A binder for this site on adenosylcobinamide kinase from Mycobacteriales must pair with a chemically mixed surface. Aromatic rings and prolines lie among acidic and basic side chains and flexible, glycine-containing loops, so nonpolar surface has to be covered without stranding polar groups. All structures are computed, and every verdict on binding expresses the predicted quality of an interface, untested by experiment.

Target sequence: MITLVLGGARSGKSAWAEALFPPGAEVLYVATARPWPGDEDFAARIRAHQERRPSHWVTEDSAELHDALLTHPEGNILVDDLGTWLTHQLDQAQAWERPRGFIAPAVDKLLAALHRTSARVVLVTPEVGLGVIPETPAGRLFRDELGWLNARVAELADEVVLVVAGIPLTLKSES

Starting binder sequence: SERRRLLRDFEDLLRQAEEEFGDTPEGRRYRERLRKAIDSDDITESLFHSFFSRFLIIYNSLS

A model of the two together, with the target as the first chain:
Amino acid sequence: MITLVLGGARSGKSAWAEALFPPGAEVLYVATARPWPGDEDFAARIRAHQERRPSHWVTEDSAELHDALLTHPEGNILVDDLGTWLTHQLDQAQAWERPRGFIAPAVDKLLAALHRTSARVVLVTPEVGLGVIPETPAGRLFRDELGWLNARVAELADEVVLVVAGIPLTLKSES
Amino acid sequence: SERRRLLRDFEDLLRQAEEEFGDTPEGRRYRERLRKAIDSDDITESLFHSFFSRFLIIYNSLS
């Protein structure tokens, strides 16, 4: 029901996660990136990049992630990705200079929605231990918050997969 | 000082964007805006977080 797909930058994690859905399946693609202030065209460019996906997939690019999950309690959902979701939560709450855990309420809402859903959910997330993060307070906060988020989601997930060079390594499988 | 440290953080971010983003329109626009901020002496922690958040979005979207 719930699969968490981790990987570094350029790992093939998004393509591998997309391939988990059967050909012809209808999928709600939840794009978590948001426009940069003063760049209103960014959202349009994100949508244009998504033209490479099957045309029968529906893109959700503005609703809060927990709301998208609650309003689509069944069917197929691909969340791309938890890293950009987290940056958006930190931006909205002005949390970059706040202690770890400041956005825990937003994380709890997401986990509650994931716990309740009957949908087939695939979530893509960065594994920051395999990537480059600037050595600043903001970078350390992002690494720590994402690691905690990934661990909490992995606890709920039925499957956890790490993609390296397009090759999946199963970390968790409940059968 | 805090301002000198902040400037160094902006310059480090620019260097990383130059290394990672390649010659794409989005990467060029990001670096141009970042360079302009550095050159204008109009830097704050809040502005750094805005550039840092965008760096992560661009970086994580690299295929």
């Amino acid at each position: 029901m719930i699969t968490l797909v981790l990987g570094g930058a350029r790992s093939g994690k998004s393509a591998w996660a997309e391939a988990l859905f059967p050909p012809g399946a209808e999928v709600l693609y939840v794009a978590t990136a948001r426009p940069w202030p003063g760049d209103e065209d960014f959202a349009a460019r994100i949508r244009a990049h998504q033209e490479r996906r099957p045309s029968h997939w529906v893109t959700e690019d503005s609703a809060e992630l927990h709301d998208a999950l609650l309003t689509h309690p069944e069917g197929n959902i691909l969340v791309d990705d938890l890293g950009t979701w987290l940056t958006h939560q930190l931006d909205q709450a002005q949390a970059w200079e706040r202690p770890r855990g400041f956005i825990a309420p937003a994380v709890d809402k997401l986990l509650a929605a994931l716990h309740r859903t009957s949908a087939r959910v695939v979530l893509v997330t960065p594994e920051v231990g395999l990537g480059v993060i600037p050595e600043t307070p903001a970078g350390r906060l992002f690494r720590d918050e994402l690691g905690w988020l990934n661990a909490r989601v992995a606890e709920l997930a039925d499957e956890v997969v790490l993609v390296v060079a397009g090759i999946p390594l199963t970390l968790k499988s409940e059968s | 000082s805090e301002r000198r440290r902040l400037l160094r953080d902006f310059e480090d971010l620019l260097r990383q964007a130059e290394e990672e983003f390649g010659d794409t329109p989005e990467g060029r626009r990001y670096r141009e805006r970042l360079r302009k901020a550095i050159d204008s002496d109009d830097i704050t922690e809040s502005l750094f977080h805005s550039f840092f958040s965008r760096f992560l979005i661009i970086y994580n979207s690299l295929s």

The binder is a 63-residue, three-helix miniprotein that meets the target mainly through its third helix. Each mutant is built on the best design so far and compared with it.

## Mutant 1: I57Q/N60F

In the binder's third helix, I57 rests on target T84 and N60 on target P126. If I57Q/N60F were made, binding would probably be greatly improved. Q57 hydrogen-bonds to the backbones of target R34 and T84 and lies against F42, T84 and T87, while F60 spreads over target G83, P126, V128 and F142. The ring plausibly fills a nonpolar pocket that suits asparagine poorly, and glutamine supplies polar bonds that isoleucine cannot, although their contributions are not separable. Both substitutions are carried forward.

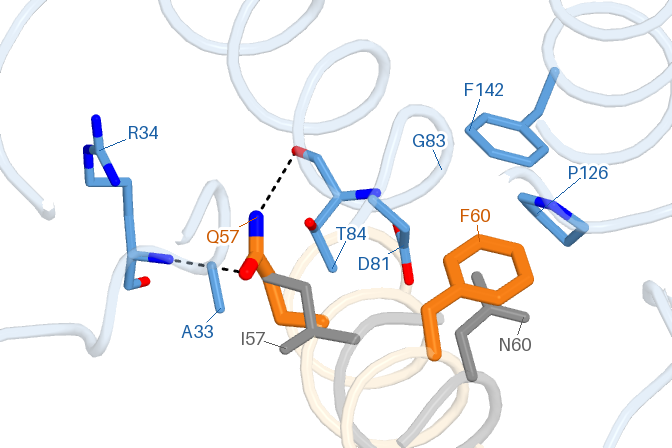
N60F and I57Q near target R34, G83, T84, P126 and F142, with old side chains gray, new ones orange and target residues blue. In every panel, a dashed line is a polar contact in that particular model; the text follows the consensus of the predictions, so the two can differ.

## Mutant 2: E26H/R33Y/H49Q/L62K

Binder E26 forms a salt bridge with target R45, and R33 bonds to the target's G38 backbone. Binder H49 touches target W96 and E97, and L62 touches target R45. As for E26H/R33Y/H49Q/L62K, the binder is predicted to end up binding worse. H26 loses the salt bridge and Y33 finds no steady partner. K62 pairs with target D81 but approaches the like-charged K13. These costs may outweigh a new hydrogen bond from Q49 to target E97.

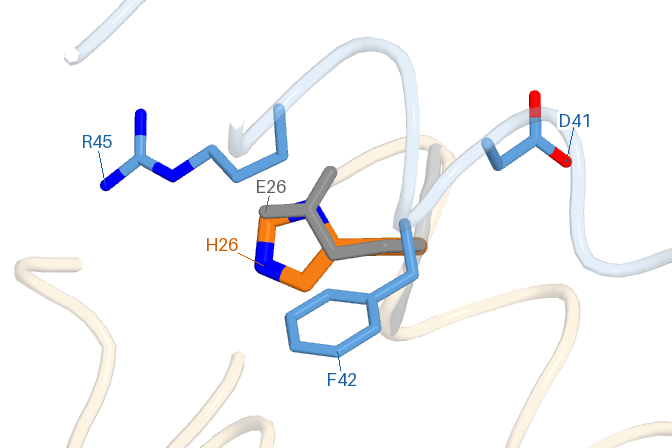
E26H beside target D41, F42 and R45.

## Mutant 3: F52N/F60H

Binder F52 lies against target W96, P134, A138 and G139, and F60 occupies the pocket around target P126. Here F52N/F60H is examined, and predicted binding is sharply diminished by it. N52 only grazes its neighbours, while H60 keeps target P126 and F142 but loses G83 and V128. Smaller, more polar side chains probably leave both nonpolar patches poorly covered.

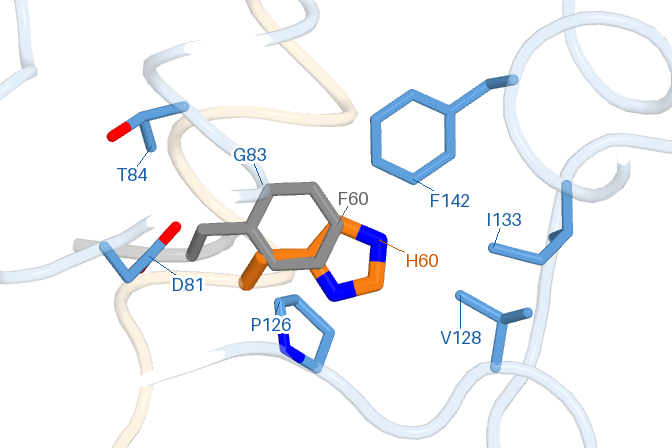
F60H among target G83, P126, V128 and F142.

## Mutant 4: D9S/P25N

Binder D9, in the first helix, touches target T136, and P25, in the second, touches target D41. Given D9S/P25N, the variant is expected to fall short of the best design so far in binding. Both new residues make only faint contact, and binder E26 loses its packing against target F42. Loosening at the interface's edge is a possible cause, perhaps because proline helps shape the start of the second helix.

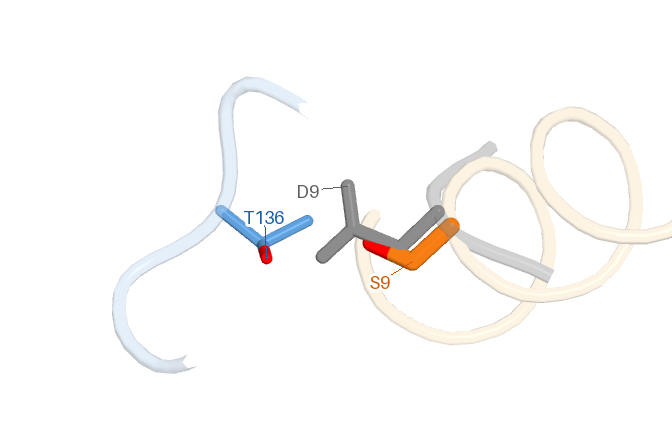
D9S next to target T136.

## Mutant 5: Q57E/F60Y

Binder Q57 bonds to the backbones of target R34 and T84, and F60 contacts target G83, P126, V128 and F142. If Q57E/F60Y were made, binding would probably be severely compromised. E57 retains only packing on target T84, and Y60 only P126 and F142. Glutamate cannot donate hydrogen bonds as glutamine does, and tyrosine brings a hydroxyl into largely nonpolar surroundings. Either could explain the decline.

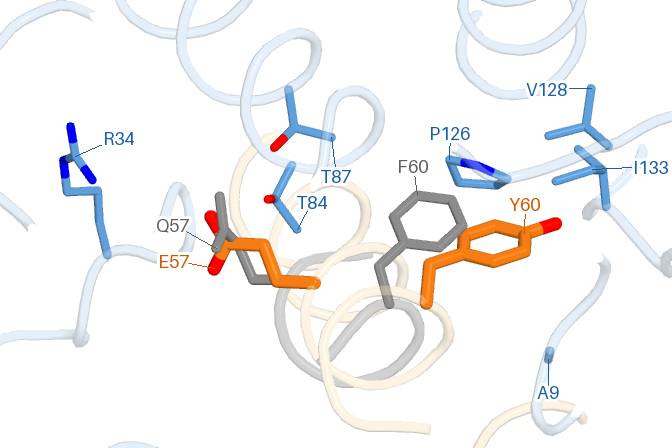
F60Y and Q57E with target R34, T84, T87, P126 and V128.

## Mutant 6: E26Y/L56F

Binder E26 pairs with target R45, while L56 sits against target T87 and F142. As for E26Y/L56F, the modelled binder ends up binding less well. Y26 preserves the packing but not the salt bridge, and F56 reaches further, adding target W96, I133 and P134. Broader contact is thus no guarantee of a better fit, and the ring may crowd a space suited to leucine.

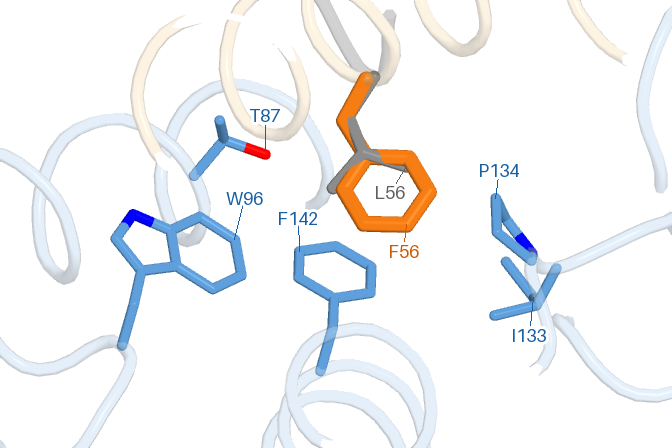
L56F amid target T87, W96, I133, P134 and F142.

## Mutant 7: F48E/F52Y

Binder F48 covers target T136, and F52 rests between target W96 and P134. Here F48E/F52Y is examined, and computed binding drops steeply. E48 scarcely reaches T136, whereas Y52 keeps the earlier contacts and adds target I133. Binder F60 also slips from target V128. The new charge or a poorly accommodated hydroxyl may disturb the seating of the third helix.

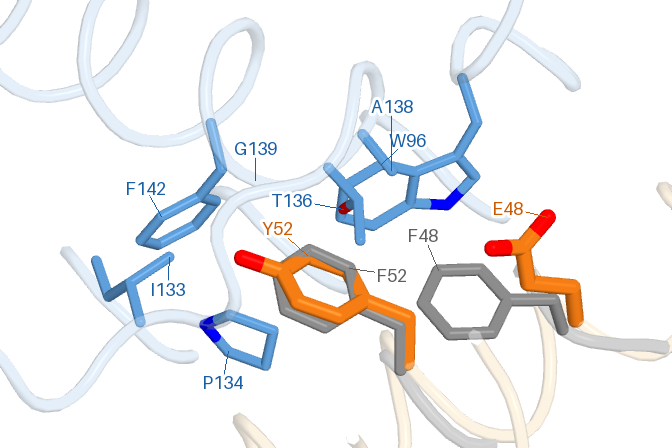
F52Y and F48E near target W96, P134, T136 and A138.

## Mutant 8: D9A/F48Y/I58L/F60Y

Binder D9 and F48 both touch target T136, I58 lies on target W36 and F42, and F60 fills the P126 pocket. Given D9A/F48Y/I58L/F60Y, the variant is expected to bind less well than the best design so far. Y48 holds on to T136, but A9 hardly reaches it. L58 loses target W36, and Y60 again misses target V128, so the cost may be an accumulation of small packing defects.

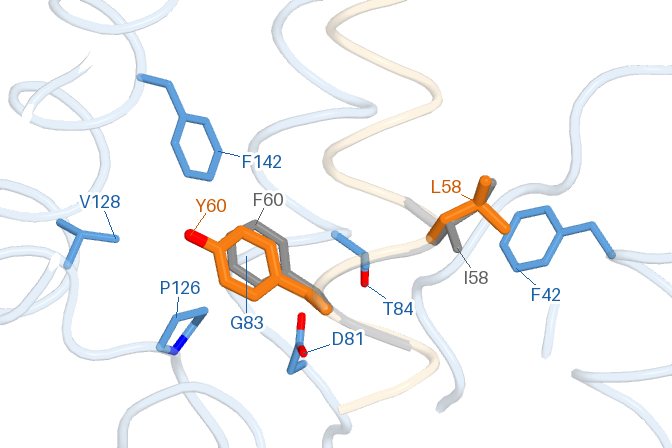
F60Y and I58L with target F42, G83, P126, V128 and F142.

## Mutant 9: Q16W/P25Y/I58F/F60S

Binder Q16 touches target P134 and P25 touches target D41, while I58 meets target W36 and F42, and F60 the P126 pocket. If Q16W/P25Y/I58F/F60S were made, binding would probably be badly compromised. W16 adds target V132 and I133, and Y25 stays on D41, but F58 trades its aromatic partners for target R45. S60 makes only glancing contacts. Extra bulk elsewhere apparently cannot compensate for a vacated pocket.

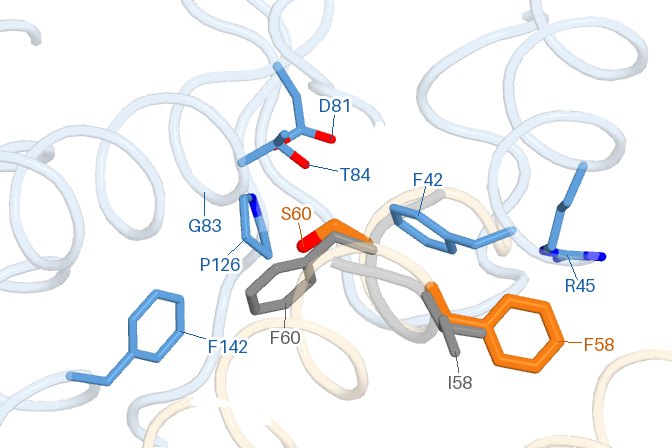
F60S and I58F near target F42, R45, P126 and F142.

## Mutant 10: E26L/R29E/Y59H/S63D

Binder E26 forms a salt bridge with target R45, as R29 does with target D39 and D41. Binder Y59 rests on target A9, and S63 brushes target R10, K13 and S14. As for E26L/R29E/Y59H/S63D, the binder is predicted to bind about as well as before. L26 moves to target I46 and H49, and E29 takes over the pairing with R45 despite nearing D39. H59 makes little contact, while D63 settles against target G12 and S14. Gains and losses seem to cancel, and the substitutions are not retained.

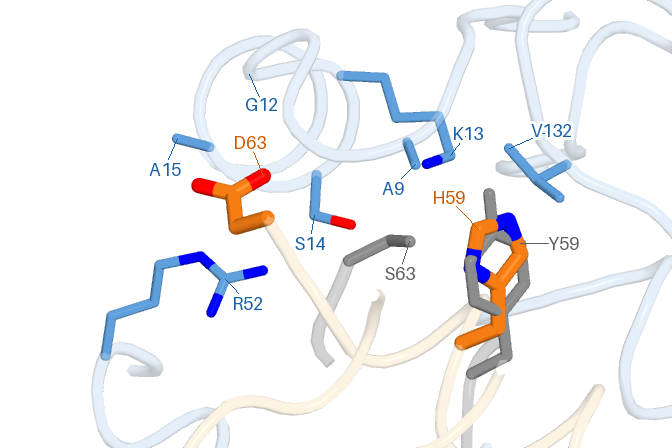
S63D and Y59H beside target A9, G12, S14 and V132.

## Mutant 11: E26A/R29K/R31A/Q57I

Binder E26 and R29 pair with target R45 and D39/D41 respectively, R31 has no steady partner, and Q57 bonds to the target's backbone. Here E26A/R29K/R31A/Q57I is examined, and predicted binding is diminished by it. A26 forfeits its salt bridge, K29 keeps only D41, and A31 stays out of contact. I57 packs against target F42, I46, T84 and T87, but its side chain cannot hydrogen-bond. The combined loss of polar interactions is a likely cause.

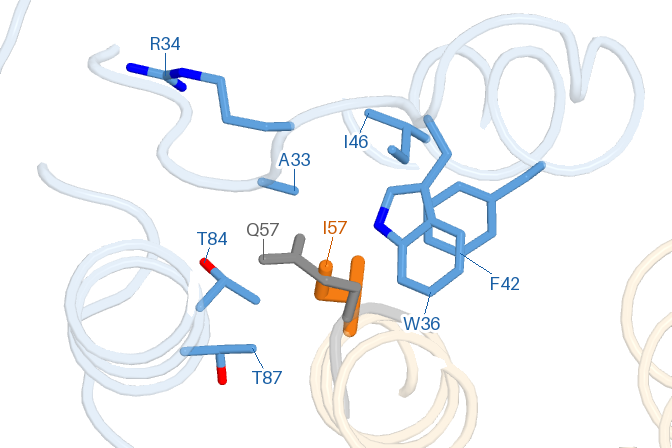
Q57I among target R34, F42, I46, T84 and T87.

## Mutant 12: E20D/R29Q

Binder E20 bonds through its backbone to target R10, and R29 engages target D39 and D41. Given E20D/R29Q, the variant is expected to trail the best design so far in binding. D20 preserves the backbone bond, but Q29 merely skims target W36 and D39, and binder P25 and E26 lose contact with D41. The second helix may be less securely held when position 29 has no salt bridge.

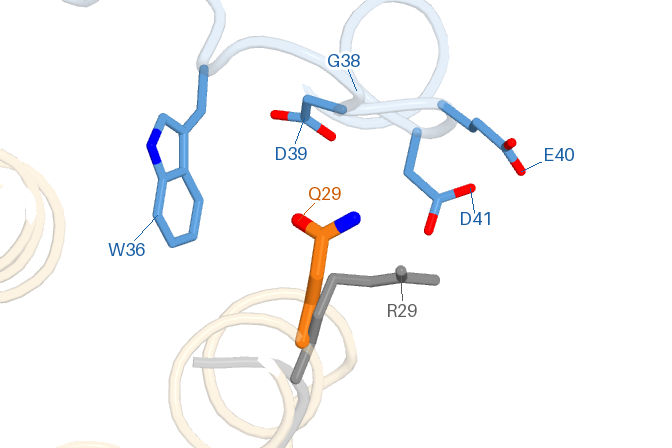
R29Q near target W36, D39 and D41.

## Mutant 13: D9S/E26Y/F52M/F60M

Binder D9 touches target T136 and E26 pairs with target R45, while F52 and F60 cover the patches around target P134 and P126. If D9S/E26Y/F52M/F60M were made, binding would probably be essentially unchanged. S9 loosens and Y26 loses the salt bridge, but M52 retains target P134 and A138, and M60 contacts G83, T84, P126 and F142. Flexible, nonpolar methionine appears able to stand in for either ring. The tie also cautions against blaming D9S or E26Y alone for earlier declines. The best design so far stays in place.

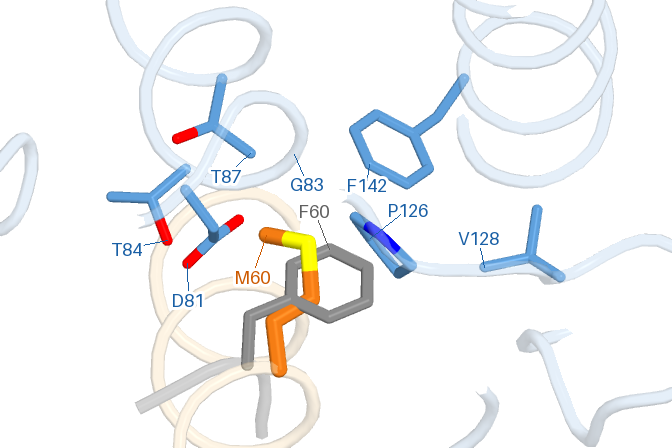
F60M among target G83, T84, P126 and F142.

## Mutant 14: D9W/D12E/F48I/Y59L

Binder D9 and F48 touch target T136, D12 has no steady partner, and Y59 lies on target A9. As for D9W/D12E/F48I/Y59L, the binder is predicted to end up binding better. W9 covers target T136 and A138, L59 keeps A9, and neither E12 nor I48 makes lasting contact. Binder Q57 switches its hydrogen bonds to target W36 and T87. Tryptophan may take over the role of F48 while covering more surface, although no substitution is isolated. All four are carried forward.

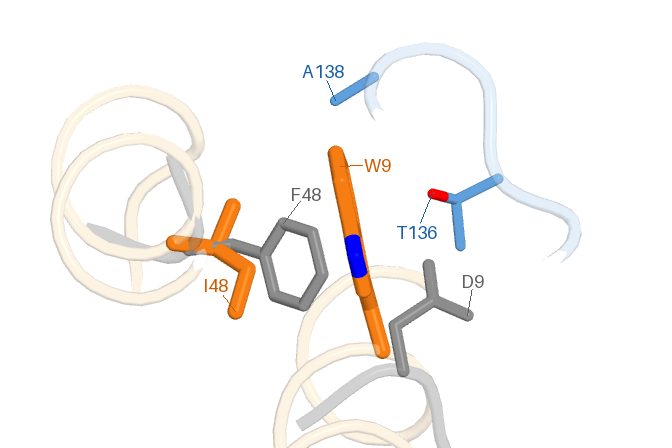
D9W and F48I beside target T136 and A138.

## Mutant 15: R29M/E45A/L56W/F60W

Binder R29 pairs with target D39 and D41, and E45 lies near the like-charged target E97. Binder L56 touches target T87 and F142, and F60 fills the P126 pocket. Here R29M/E45A/L56W/F60W is examined, and predicted binding is greatly diminished by it. The binder shifts on the target. M29 loses the salt bridges, A45 loses contact, and W56 leaves T87. W60 gives up target G83 and F142 and reaches G8, A9 and G131. The tryptophans are probably too bulky for the original arrangement.

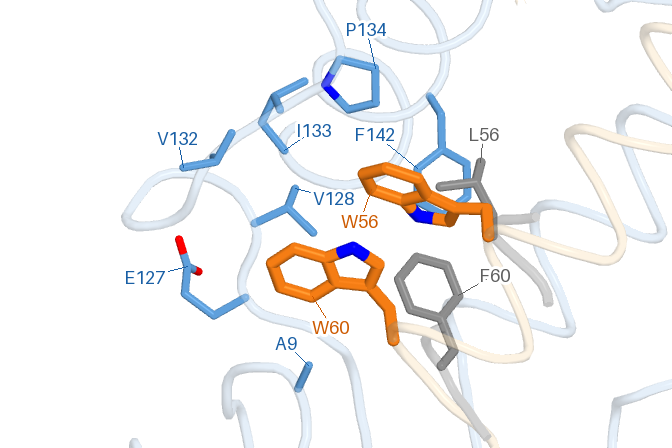
F60W and L56W with target A9, V128, I133 and F142.

## Mutant 16: E19R/E45R

Binder E19 has no steady target contact, and E45 sits against target E97. Given E19R/E45R, the variant is expected to fall short of the best design so far in binding. R19 remains unengaged, and R45 replaces the like-charge pairing with a salt bridge to E97. Binder Q57 loses packing on target T87, and S61 a hydrogen bond to target H49, but the contacts do not clearly explain the decline.

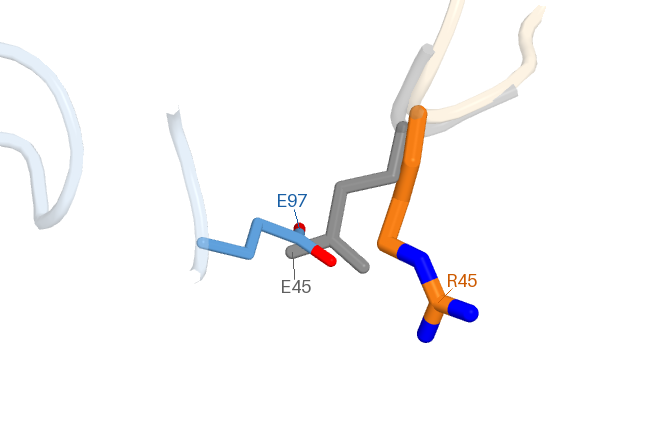
E45R next to target E97.

## Mutant 17: F60L/S63N

Binder F60 contacts target G83, P126, V128 and F142, and the terminal S63 bonds backbone to backbone with target S11 and G12. If F60L/S63N were made, binding would probably be strongly compromised. L60 exchanges target V128 for T84, and N63 bonds to target R10 and S14 instead. Since M60 had similar contacts in a tolerated mutant, leucine's branched shape or the rearranged terminus may be responsible.

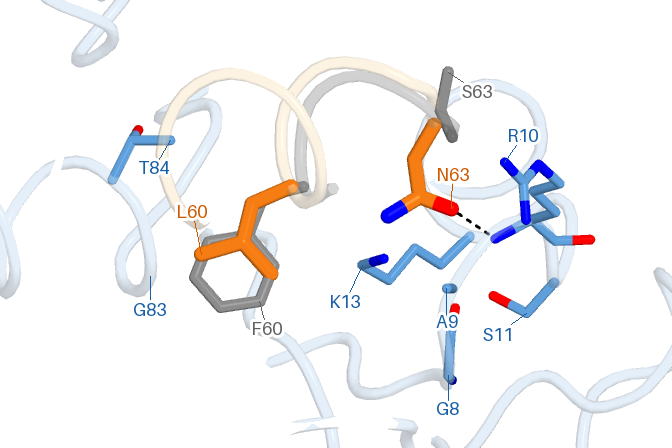
S63N and F60L near target A9, R10, S11, G83 and T84.

## Mutant 18: E19R/S63N

Binder E19 lacks a steady partner, while S63 holds the backbone of target S11 and G12. As for E19R/S63N, the modelled binder ends up binding worse. R19 again contacts nothing steadily, and N63 only brushes target K13 and S14. Loss of the terminal backbone bonds is a plausible cause, and the milder decline than in mutant 17 suggests that F60L adds a cost there.

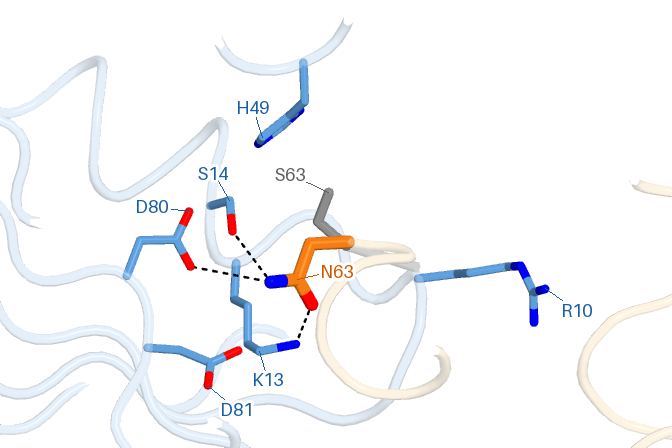
S63N beside target R10, K13 and S14.

## Mutant 19: E26S/E45R

Binder E26 touches target D41 and pairs with target R45, while binder E45 neighbours target E97. Here E26S/E45R is examined, and computed binding is weakened by it. S26 keeps only marginal contacts. The new arginine again pairs with E97, and binder Q57 and S61 suffer the same losses as in mutant 16. That salt bridge may therefore come at the expense of contacts further along the third helix.

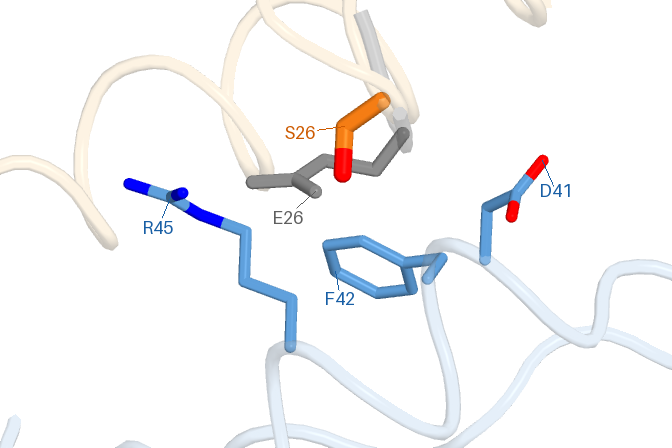
E26S near target D41, F42 and R45.

## The resulting design

The best design overall is mutant 14, which carries D9W/D12E/F48I/I57Q/Y59L/N60F relative to the start. It is predicted to bind far better than the starting binder, with a confidently modelled interface.

Final binder sequence: SERRRLLRWFEELLRQAEEEFGDTPEGRRYRERLRKAIDSDDITESLIHSFFSRFLQILFSLS

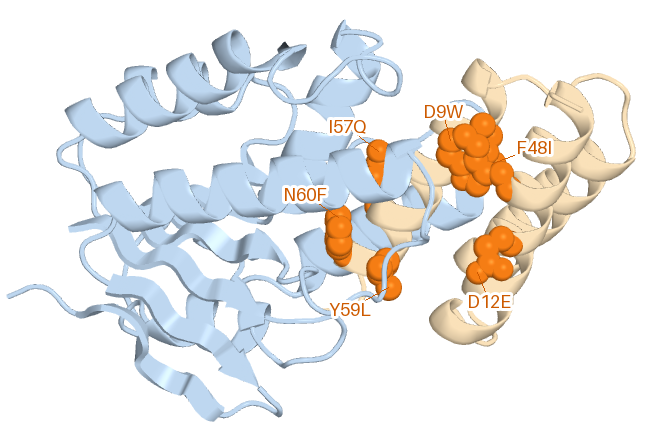
The final complex, with the target pale blue, the binder pale orange and side chains that differ from the start as orange spheres.

Because substitutions were always tested in groups, preferences at single positions remain inferences. The predictions favor a nonpolar core on the third helix: F60 in the pocket of target G83, P126, V128 and F142, F52 between target W96 and P134, and L56 against target T87 and F142. Methionine is tolerated at 52 and 60 in one combination. Beside this core, they favor Q57 for hydrogen bonding and I58 against target W36 and F42.

At the margins, the predictions favor W9 over target T136 and A138, in company with E12, I48 and L59, and a terminal S63 bonded to target S11 and G12. Binder E26 and R29 complement target R45 and D39/D41, although other arrangements can match them. The predictions disfavor polar or hydroxyl-bearing residues at 52 and 60, leucine or tryptophan at 60, aromatic bulk at 56, glutamate at 57 and asparagine at 63. They also give no support to arginine at binder position 45, despite the salt bridge it forms.